User: The target is acyl-coenzyme A thioesterase 13 from Rhabditida: MANKYLSVVKKAYDTYRAIQVISASEGRVKIEFQVAEEHLNPMGTLHGGCTATLVDIVTSTALLATEKANPGVSVDLCISYLSAVKLGETIIIDASVLRSGKNLAYTRADVLRKSDNKLLATALHTKAFPLISQNNQIKTN

The starting design is an 88-residue minibinder: MSEEEFILLAKFYIFLLTVFPGADPSELFKILSNPKKRKKFFKKARELAKAVKNGTAKDAKEFFSKNSDEKFSPDLLLAFDFFAVLLN

The predicted pose of the binder on its target:
Amino acid sequence: MANKYLSVVKKAYDTYRAIQVISASEGRVKIEFQVAEEHLNPMGTLHGGCTATLVDIVTSTALLATEKANPGVSVDLCISYLSAVKLGETIIIDASVLRSGKNLAYTRADVLRKSDNKLLATALHTKAFPLISQNNQIKTN
Amino acid sequence: MSEEEFILLAKFYIFLLTVFPGADPSELFKILSNPKKRKKFFKKARELAKAVKNGTAKDAKEFFSKNSDEKFSPDLLLAFDFFAVLLN
Repeated sequence: MANKYLSVVKKAYDTYRAIQVISASEGRVKIEFQVAEEHLNPMGTLHGGCTATLVDIVTSTALLATEKANPGVSVDLCISYLSAVKLGETIIIDASVLRSGKNLAYTRADVLRKSDNKLLATALHTKAFPLISQNNQIKTN
Repeated sequence: MSEEEFILLAKFYIFLLTVFPGADPSELFKILSNPKKRKKFFKKARELAKAVKNGTAKDAKEFFSKNSDEKFSPDLLLAFDFFAVLLN
């Protein structure tokens, strides 16, 4: 079952982006991402901003994958970059919701090298659920 | 929701963030959380997938305008399109 869904999702996402969902469950999302030339900083390693964007996406997706179904808005995103990531490497981003309350949710993500499971980065992402979050409908006409 | 349903929602949300960043998946999640609505949604998605595959409709907007009085939000029409691709 999971392999069938991954095959179909890979096809849909490969048409648009290099992000591939490996698994998802309540409050947990794991993706793969292959580093290409467009993702590199001038030193030839994965740009820290690209990693931050991916972590933001995947932790927000993990939060959406809860009964609350609200990705919230970012309060803090903290990433510790532990090892450089080279062109052609495949990384796994493993995101989990640690706690989700009325006003705040706490999430985490680990960034792992697929080939050997080495921890490349680790992150904490705090999200908020403001009562005015519906203003996106009004403001983005 | 089952694990499979969470997977489908995650795939849809990541697709939205990467391709249509202004779209909102929360309406779809509410449908998928209700067993009766979920069953109806996927029944309609399968019908759409068949129509797209055999060329009788190009997308959800065309299909449902011809075959239903029900009006779907733009976000839900996008969800139907995405899942129809997934099912084909």

What does the site look like?

Advisor: It is a largely nonpolar surface formed by the target's helical residues Y13, Y16, I57, T61 and L64, strand residues I19, V21 and A24, and loop residue P71. The target's loops also supply the acidic E26 and E67. All structures and binding outcomes here are computed, not measured. Each candidate makes one change to the parent sequence, meaning the best binder so far.

User: Is M1H predicted to improve on the starting design?

Advisor: No, the two are roughly equal. Histidine replaces a flexible, nonpolar methionine at the binder's N-terminus. Neither version is placed reliably on the target, so their contacts cannot be compared.

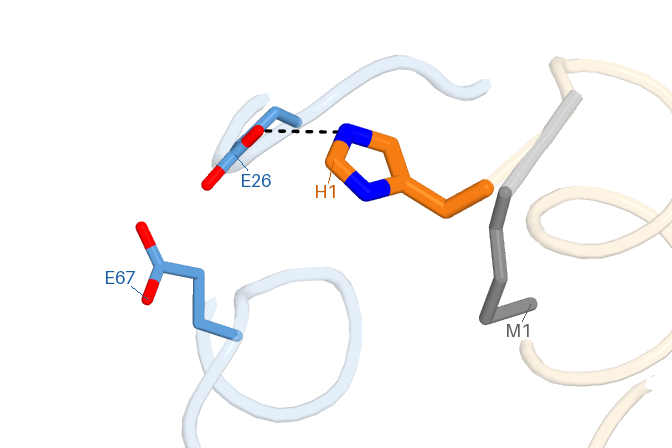
M1H near target E26 and E67, with the old side chain in gray, the new one in orange and target residues in blue. These views use one predicted model apiece and draw its polar contacts as dashes; the description keeps to bonds found in a majority of the models.

User: Which way does binding move with L86D?

Advisor: Neither way, as predicted. The change puts a negative charge in place of a leucine in binder helix 4, and the binding arrangement remains uncertain.

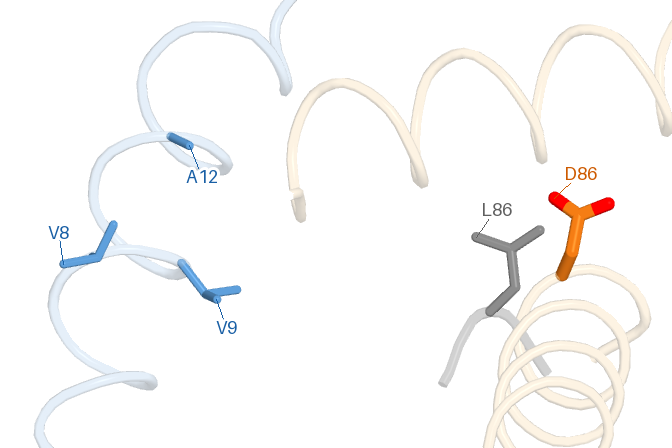
L86D with target V8, V9 and A12.

User: Should I worry about what F6Q does to binding?

Advisor: No, it seems to leave predicted binding alone. Trading an aromatic ring in binder helix 1 for a neutral amide still gives no dependable placement.

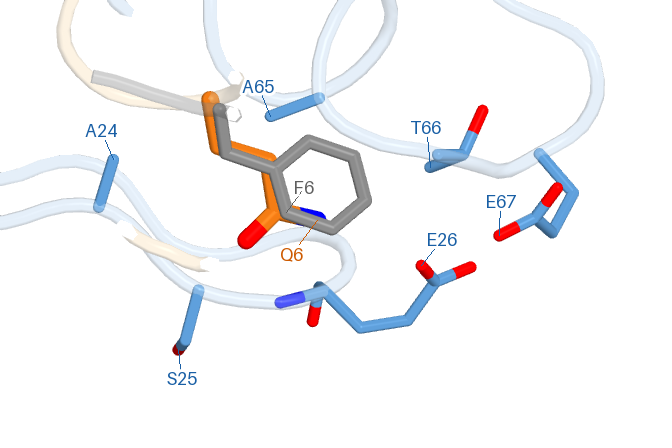
F6Q with target A24, S25, E26 and A65.

User: Does E3T outperform the parent sequence?

Advisor: No, its computed performance is on par. Threonine removes a negative charge near the start of helix 1 without settling how the binder sits.

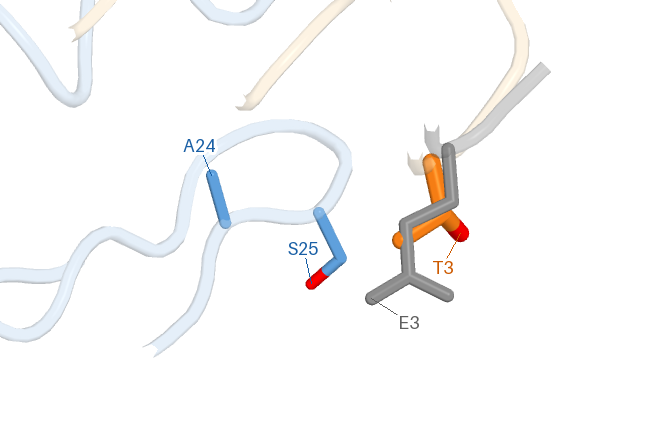
E3T with target A24 and S25.

User: How would T18S change the interaction?

Advisor: It is not expected to change it. Serine keeps the hydroxyl and drops a methyl group late in helix 1, and there are no trustworthy contacts to interpret.

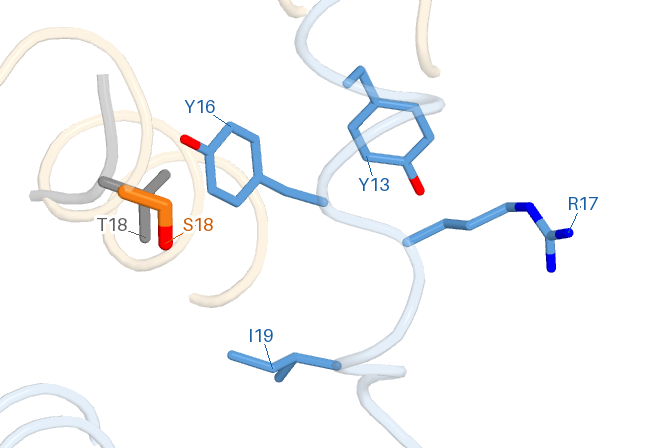
T18S with target Y13, Y16, R17 and I19.

User: Is E3R predicted to be an improvement?

Advisor: No, it is about equal. Reversing the charge at binder position 3 does no more than removing it, and the docking stays unresolved.

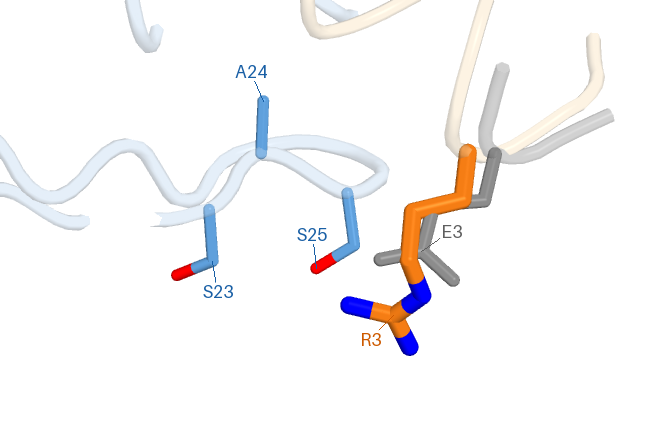
E3R with target S23, A24 and S25.

User: In which direction does I14G take binding?

Advisor: Downward: predicted binding deteriorates. Glycine removes a nonpolar side chain from helix 1 and tends to loosen helices. Either effect could be responsible, though neither version is placed well enough to tell.

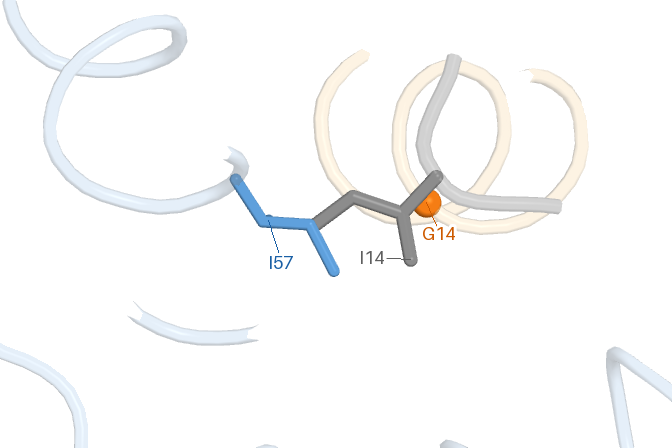
I14G near target I57, with the old binder laid onto the new pose.

User: Is E3S any cause for concern?

Advisor: No, modelled binding stays about the same, again with an uncertain placement. Threonine, arginine and serine all match glutamate at binder position 3, and the starting design remains the parent sequence.

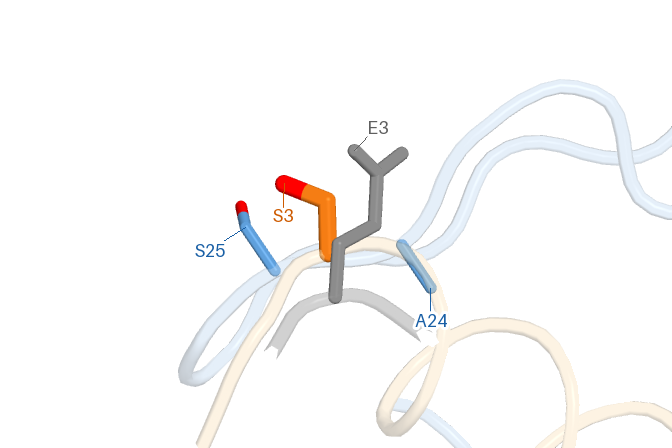
E3S with target A24 and S25.

User: Is it correct to say that F6R outperforms the parent sequence?

Advisor: Yes, it is predicted to bind better. The binder now has a well-defined placement, with its R6 lying against target A24, S25, E26 and A65 and forming a salt bridge to E26. Since glutamine makes no difference here, arginine's charge and reach probably matter more than polarity alone. F6R is carried forward.

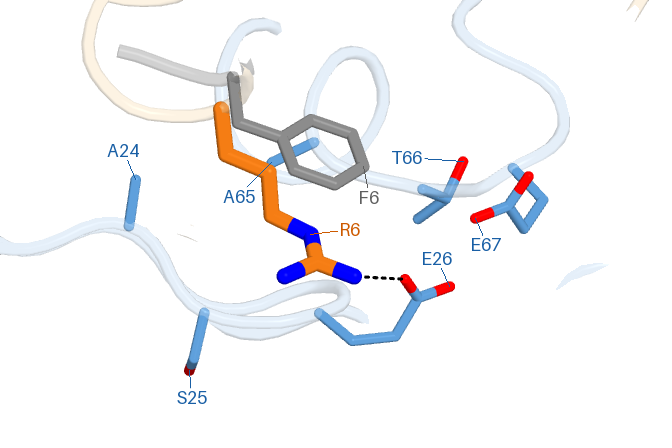
F6R with target A24, S25, E26 and A65.

User: What would Y13L do to the interaction?

Advisor: It is predicted to weaken it. The binder's Y13, in helix 1, rests against target S60, T61, L64 and P71, and with leucine the placement becomes unreliable again. The broad ring appears to be an anchor that a smaller aliphatic side chain cannot replace.

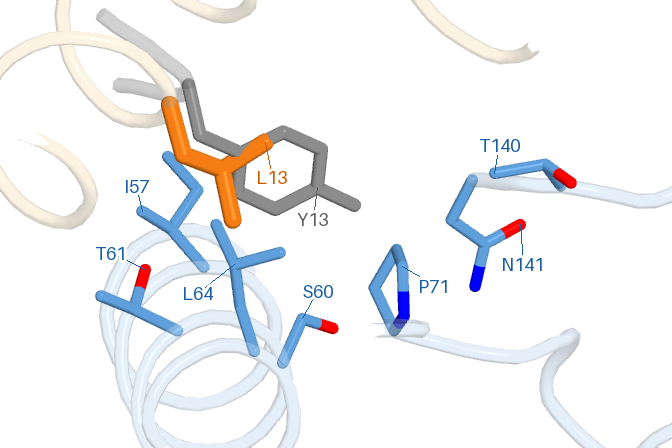
Y13L with target S60, T61, L64 and P71.

User: Is I14V predicted to improve on the parent sequence?

Advisor: No, it is a step backward. Valine keeps this helix 1 position's contact with target I19 and adds target I57. Elsewhere, however, binder M1 loses its backbone hydrogen bond with target E67, binder R38 loses its salt bridge to the same residue, and binder R6 leaves target A65. The shorter side chain may seat the helix differently, at a cost farther away.

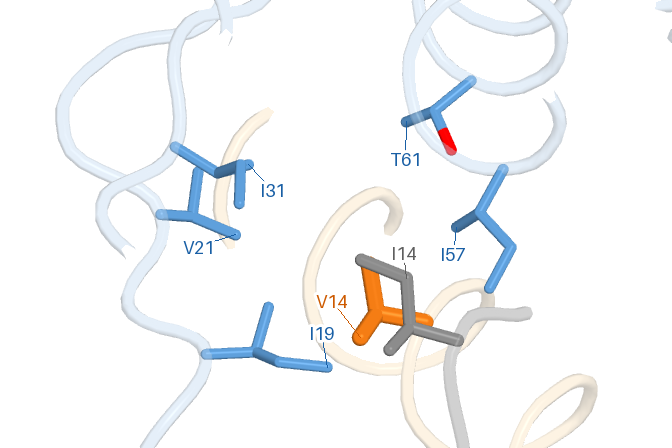
I14V with target I19, V21 and I57.

User: Which way does F29Y move binding?

Advisor: Downward, in the predictions. Both rings reach from binder helix 2 to target L64 and P71, and the candidate even adds contacts from binder I7 and T18 to target V21 and Y16, respectively. The contacts do not explain the decline, though a hydroxyl may be unwelcome on this nonpolar patch.

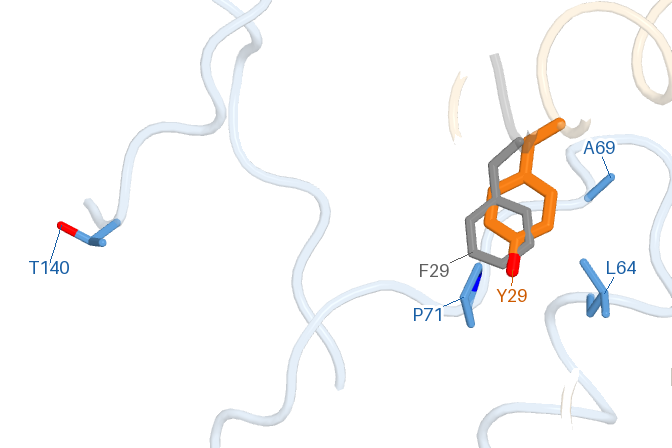
F29Y with target L64, A69 and P71.

User: Should I worry about L17M?

Advisor: No, it is expected to enhance binding. Either residue in helix 1 touches target I57, but with methionine the binder's Y13 reaches I57 too. The unbranched, flexible chain may allow a closer fit there. That apparently outweighs losing binder R6's salt bridge to target E26 and the contacts of binder I7 and L9 with target A24 and L64. L17M joins F6R in the parent sequence.

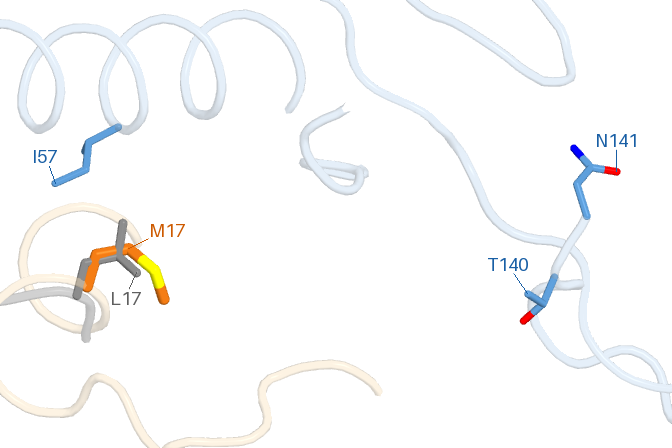
L17M with target I57, T140 and N141.

User: Does R38D outperform that parent sequence?

Advisor: No, it is predicted to do far worse. R38, in binder helix 3, forms a salt bridge with target E67, whereas aspartate makes no lasting contact and probably repels that glutamate. Binder A10 and Y13 also lose target T61 and I57, respectively. The contacts given up with L17M return, but do not compensate.

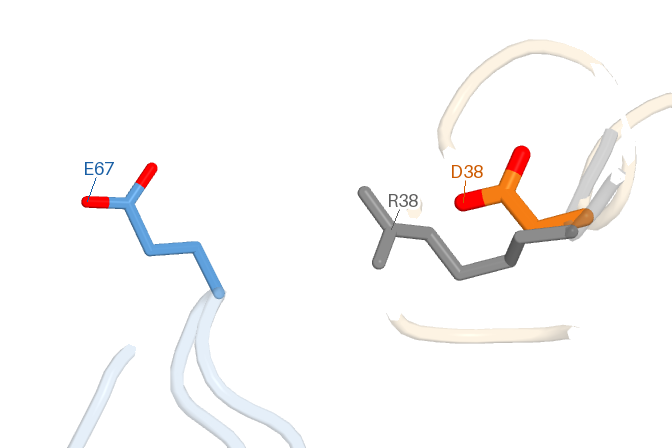
R38D with target E67.

User: How would D81Y change the interaction?

Advisor: It would greatly strengthen it, according to the predictions. D81, in binder helix 4, lies against target Y5 and L6, while tyrosine has no persistent target contact. Binder V85 also leaves target L6, and binder I7 and I14 gain target A24 and Y16, respectively. The benefit seems indirect, perhaps from removing a charge beside nonpolar residues or from better seating of helix 1. D81Y is carried forward.

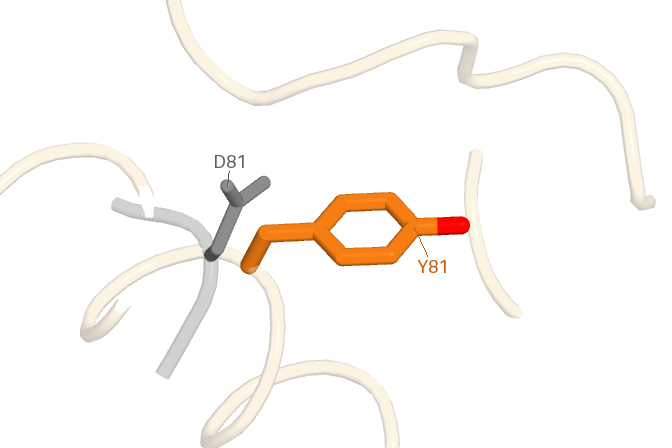
D81Y with the old binder laid onto the new pose and no target residue close enough to draw.

User: Is F29V predicted to be an improvement?

Advisor: No, it is a step backward. Valine keeps target P71 but exchanges target L64 for N70. Binder A10 loses target V21 and T61, and binder Y13 loses target I57. With tyrosine also doing worse, this position seems to need both bulk and a wholly nonpolar side chain.

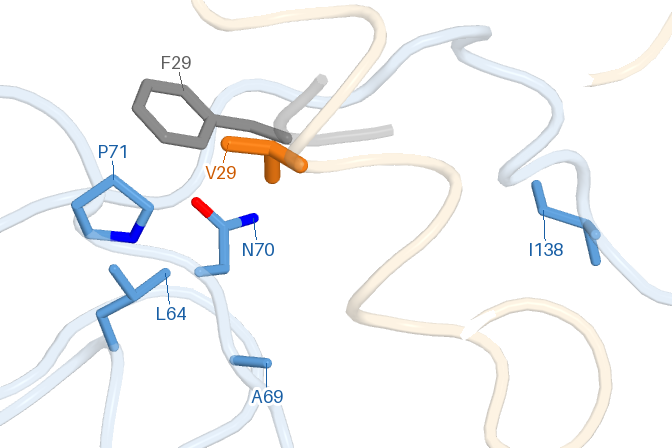
F29V with target L64, N70 and P71.

User: In which direction does M17I take binding?

Advisor: Downward: modelled binding weakens. Isoleucine still touches target I57 but lacks methionine's contact with target N141, and binder Y13 again parts from I57. Leucine and isoleucine both trail methionine, which suggests that branching fits poorly here.

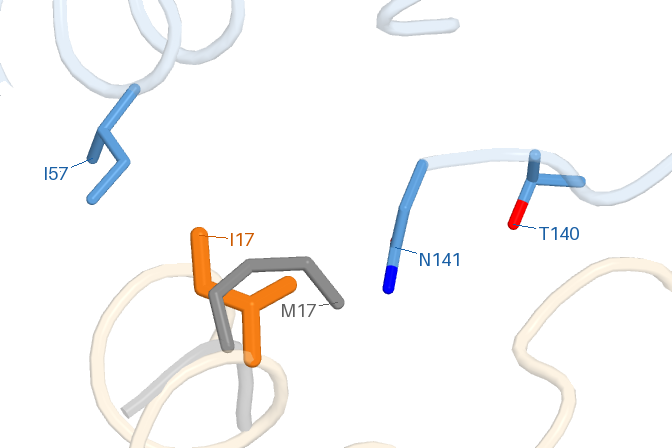
M17I with target I57, T140 and N141.

User: Is P21N any cause for concern?

Advisor: Yes, binding is predicted to worsen sharply. Neither residue in this binder loop holds a steady contact with the target, yet the binder shifts, bringing its Y81 against target Y5 and L6 and its F82 against target V9. Proline's rigidity may keep the loop after helix 1 in a shape that supports the interface.

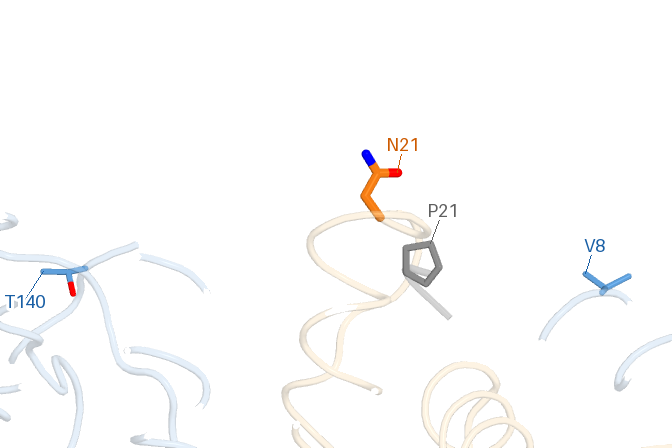
P21N with target V8 and T140.

User: Does V19L outperform the parent sequence?

Advisor: No, predicted performance is on par. At the end of binder helix 1, valine touches target Y16, and leucine extends that to target A12 and Y13. Binder L86 also gains target Y16. The extra contacts bring no clear benefit, so the change is not kept.

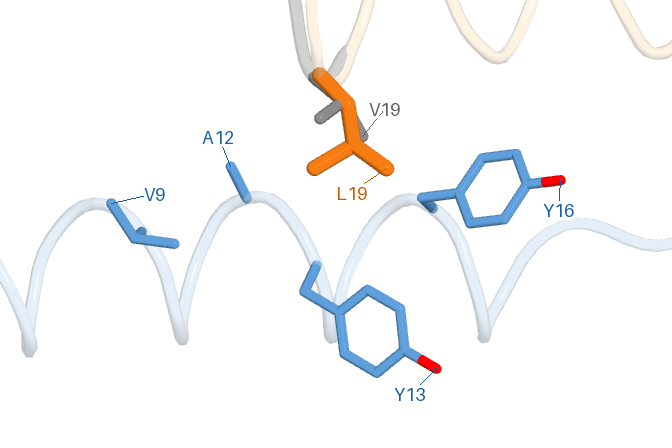
V19L with target A12, Y13 and Y16.

User: Which candidate is best overall?

Advisor: F6R/L17M/D81Y, which is predicted to bind far better than the start and has a confidently modelled interface. Its sequence is: MSEEERILLAKFYIFLMTVFPGADPSELFKILSNPKKRKKFFKKARELAKAVKNGTAKDAKEFFSKNSDEKFSPDLLLAFYFFAVLLN

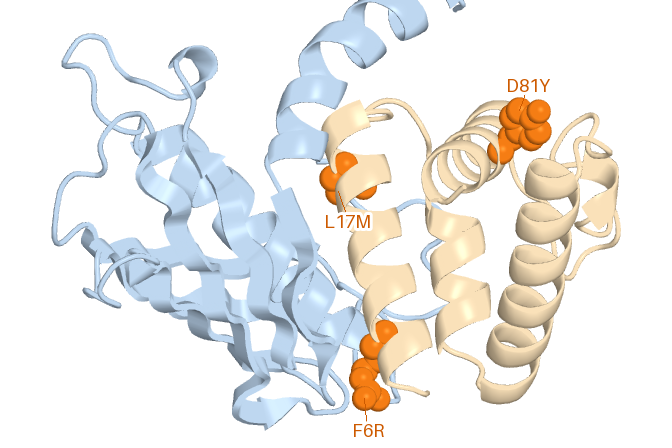
The whole final complex, with the target in pale blue, the binder in pale orange and the side chains that differ from the start as orange spheres.

User: What does this target want from a binder?

Advisor: The predictions favor a mostly nonpolar helix face laid across the site. Binder position 13 does better with tyrosine than leucine against target I57, S60, T61, L64 and P71. Position 14 favors isoleucine over smaller residues beside target Y16, I19 and I57, and position 17 favors flexible methionine at target I57. From helix 2, binder F29 covers target L64 and P71.

At the acidic edge, they favor arginine at binder positions 6 and 38. In the final model these form hydrogen bonds to the backbone of target A24 and E67, respectively, so their value may go beyond salt bridges. Away from direct contact, they favor proline at binder position 21 and tyrosine over aspartate at 81.

The predictions argue against shrinking the central nonpolar side chains, branching at binder position 17, adding a hydroxyl at 29, placing an acid opposite target E67, or loosening the loop after helix 1.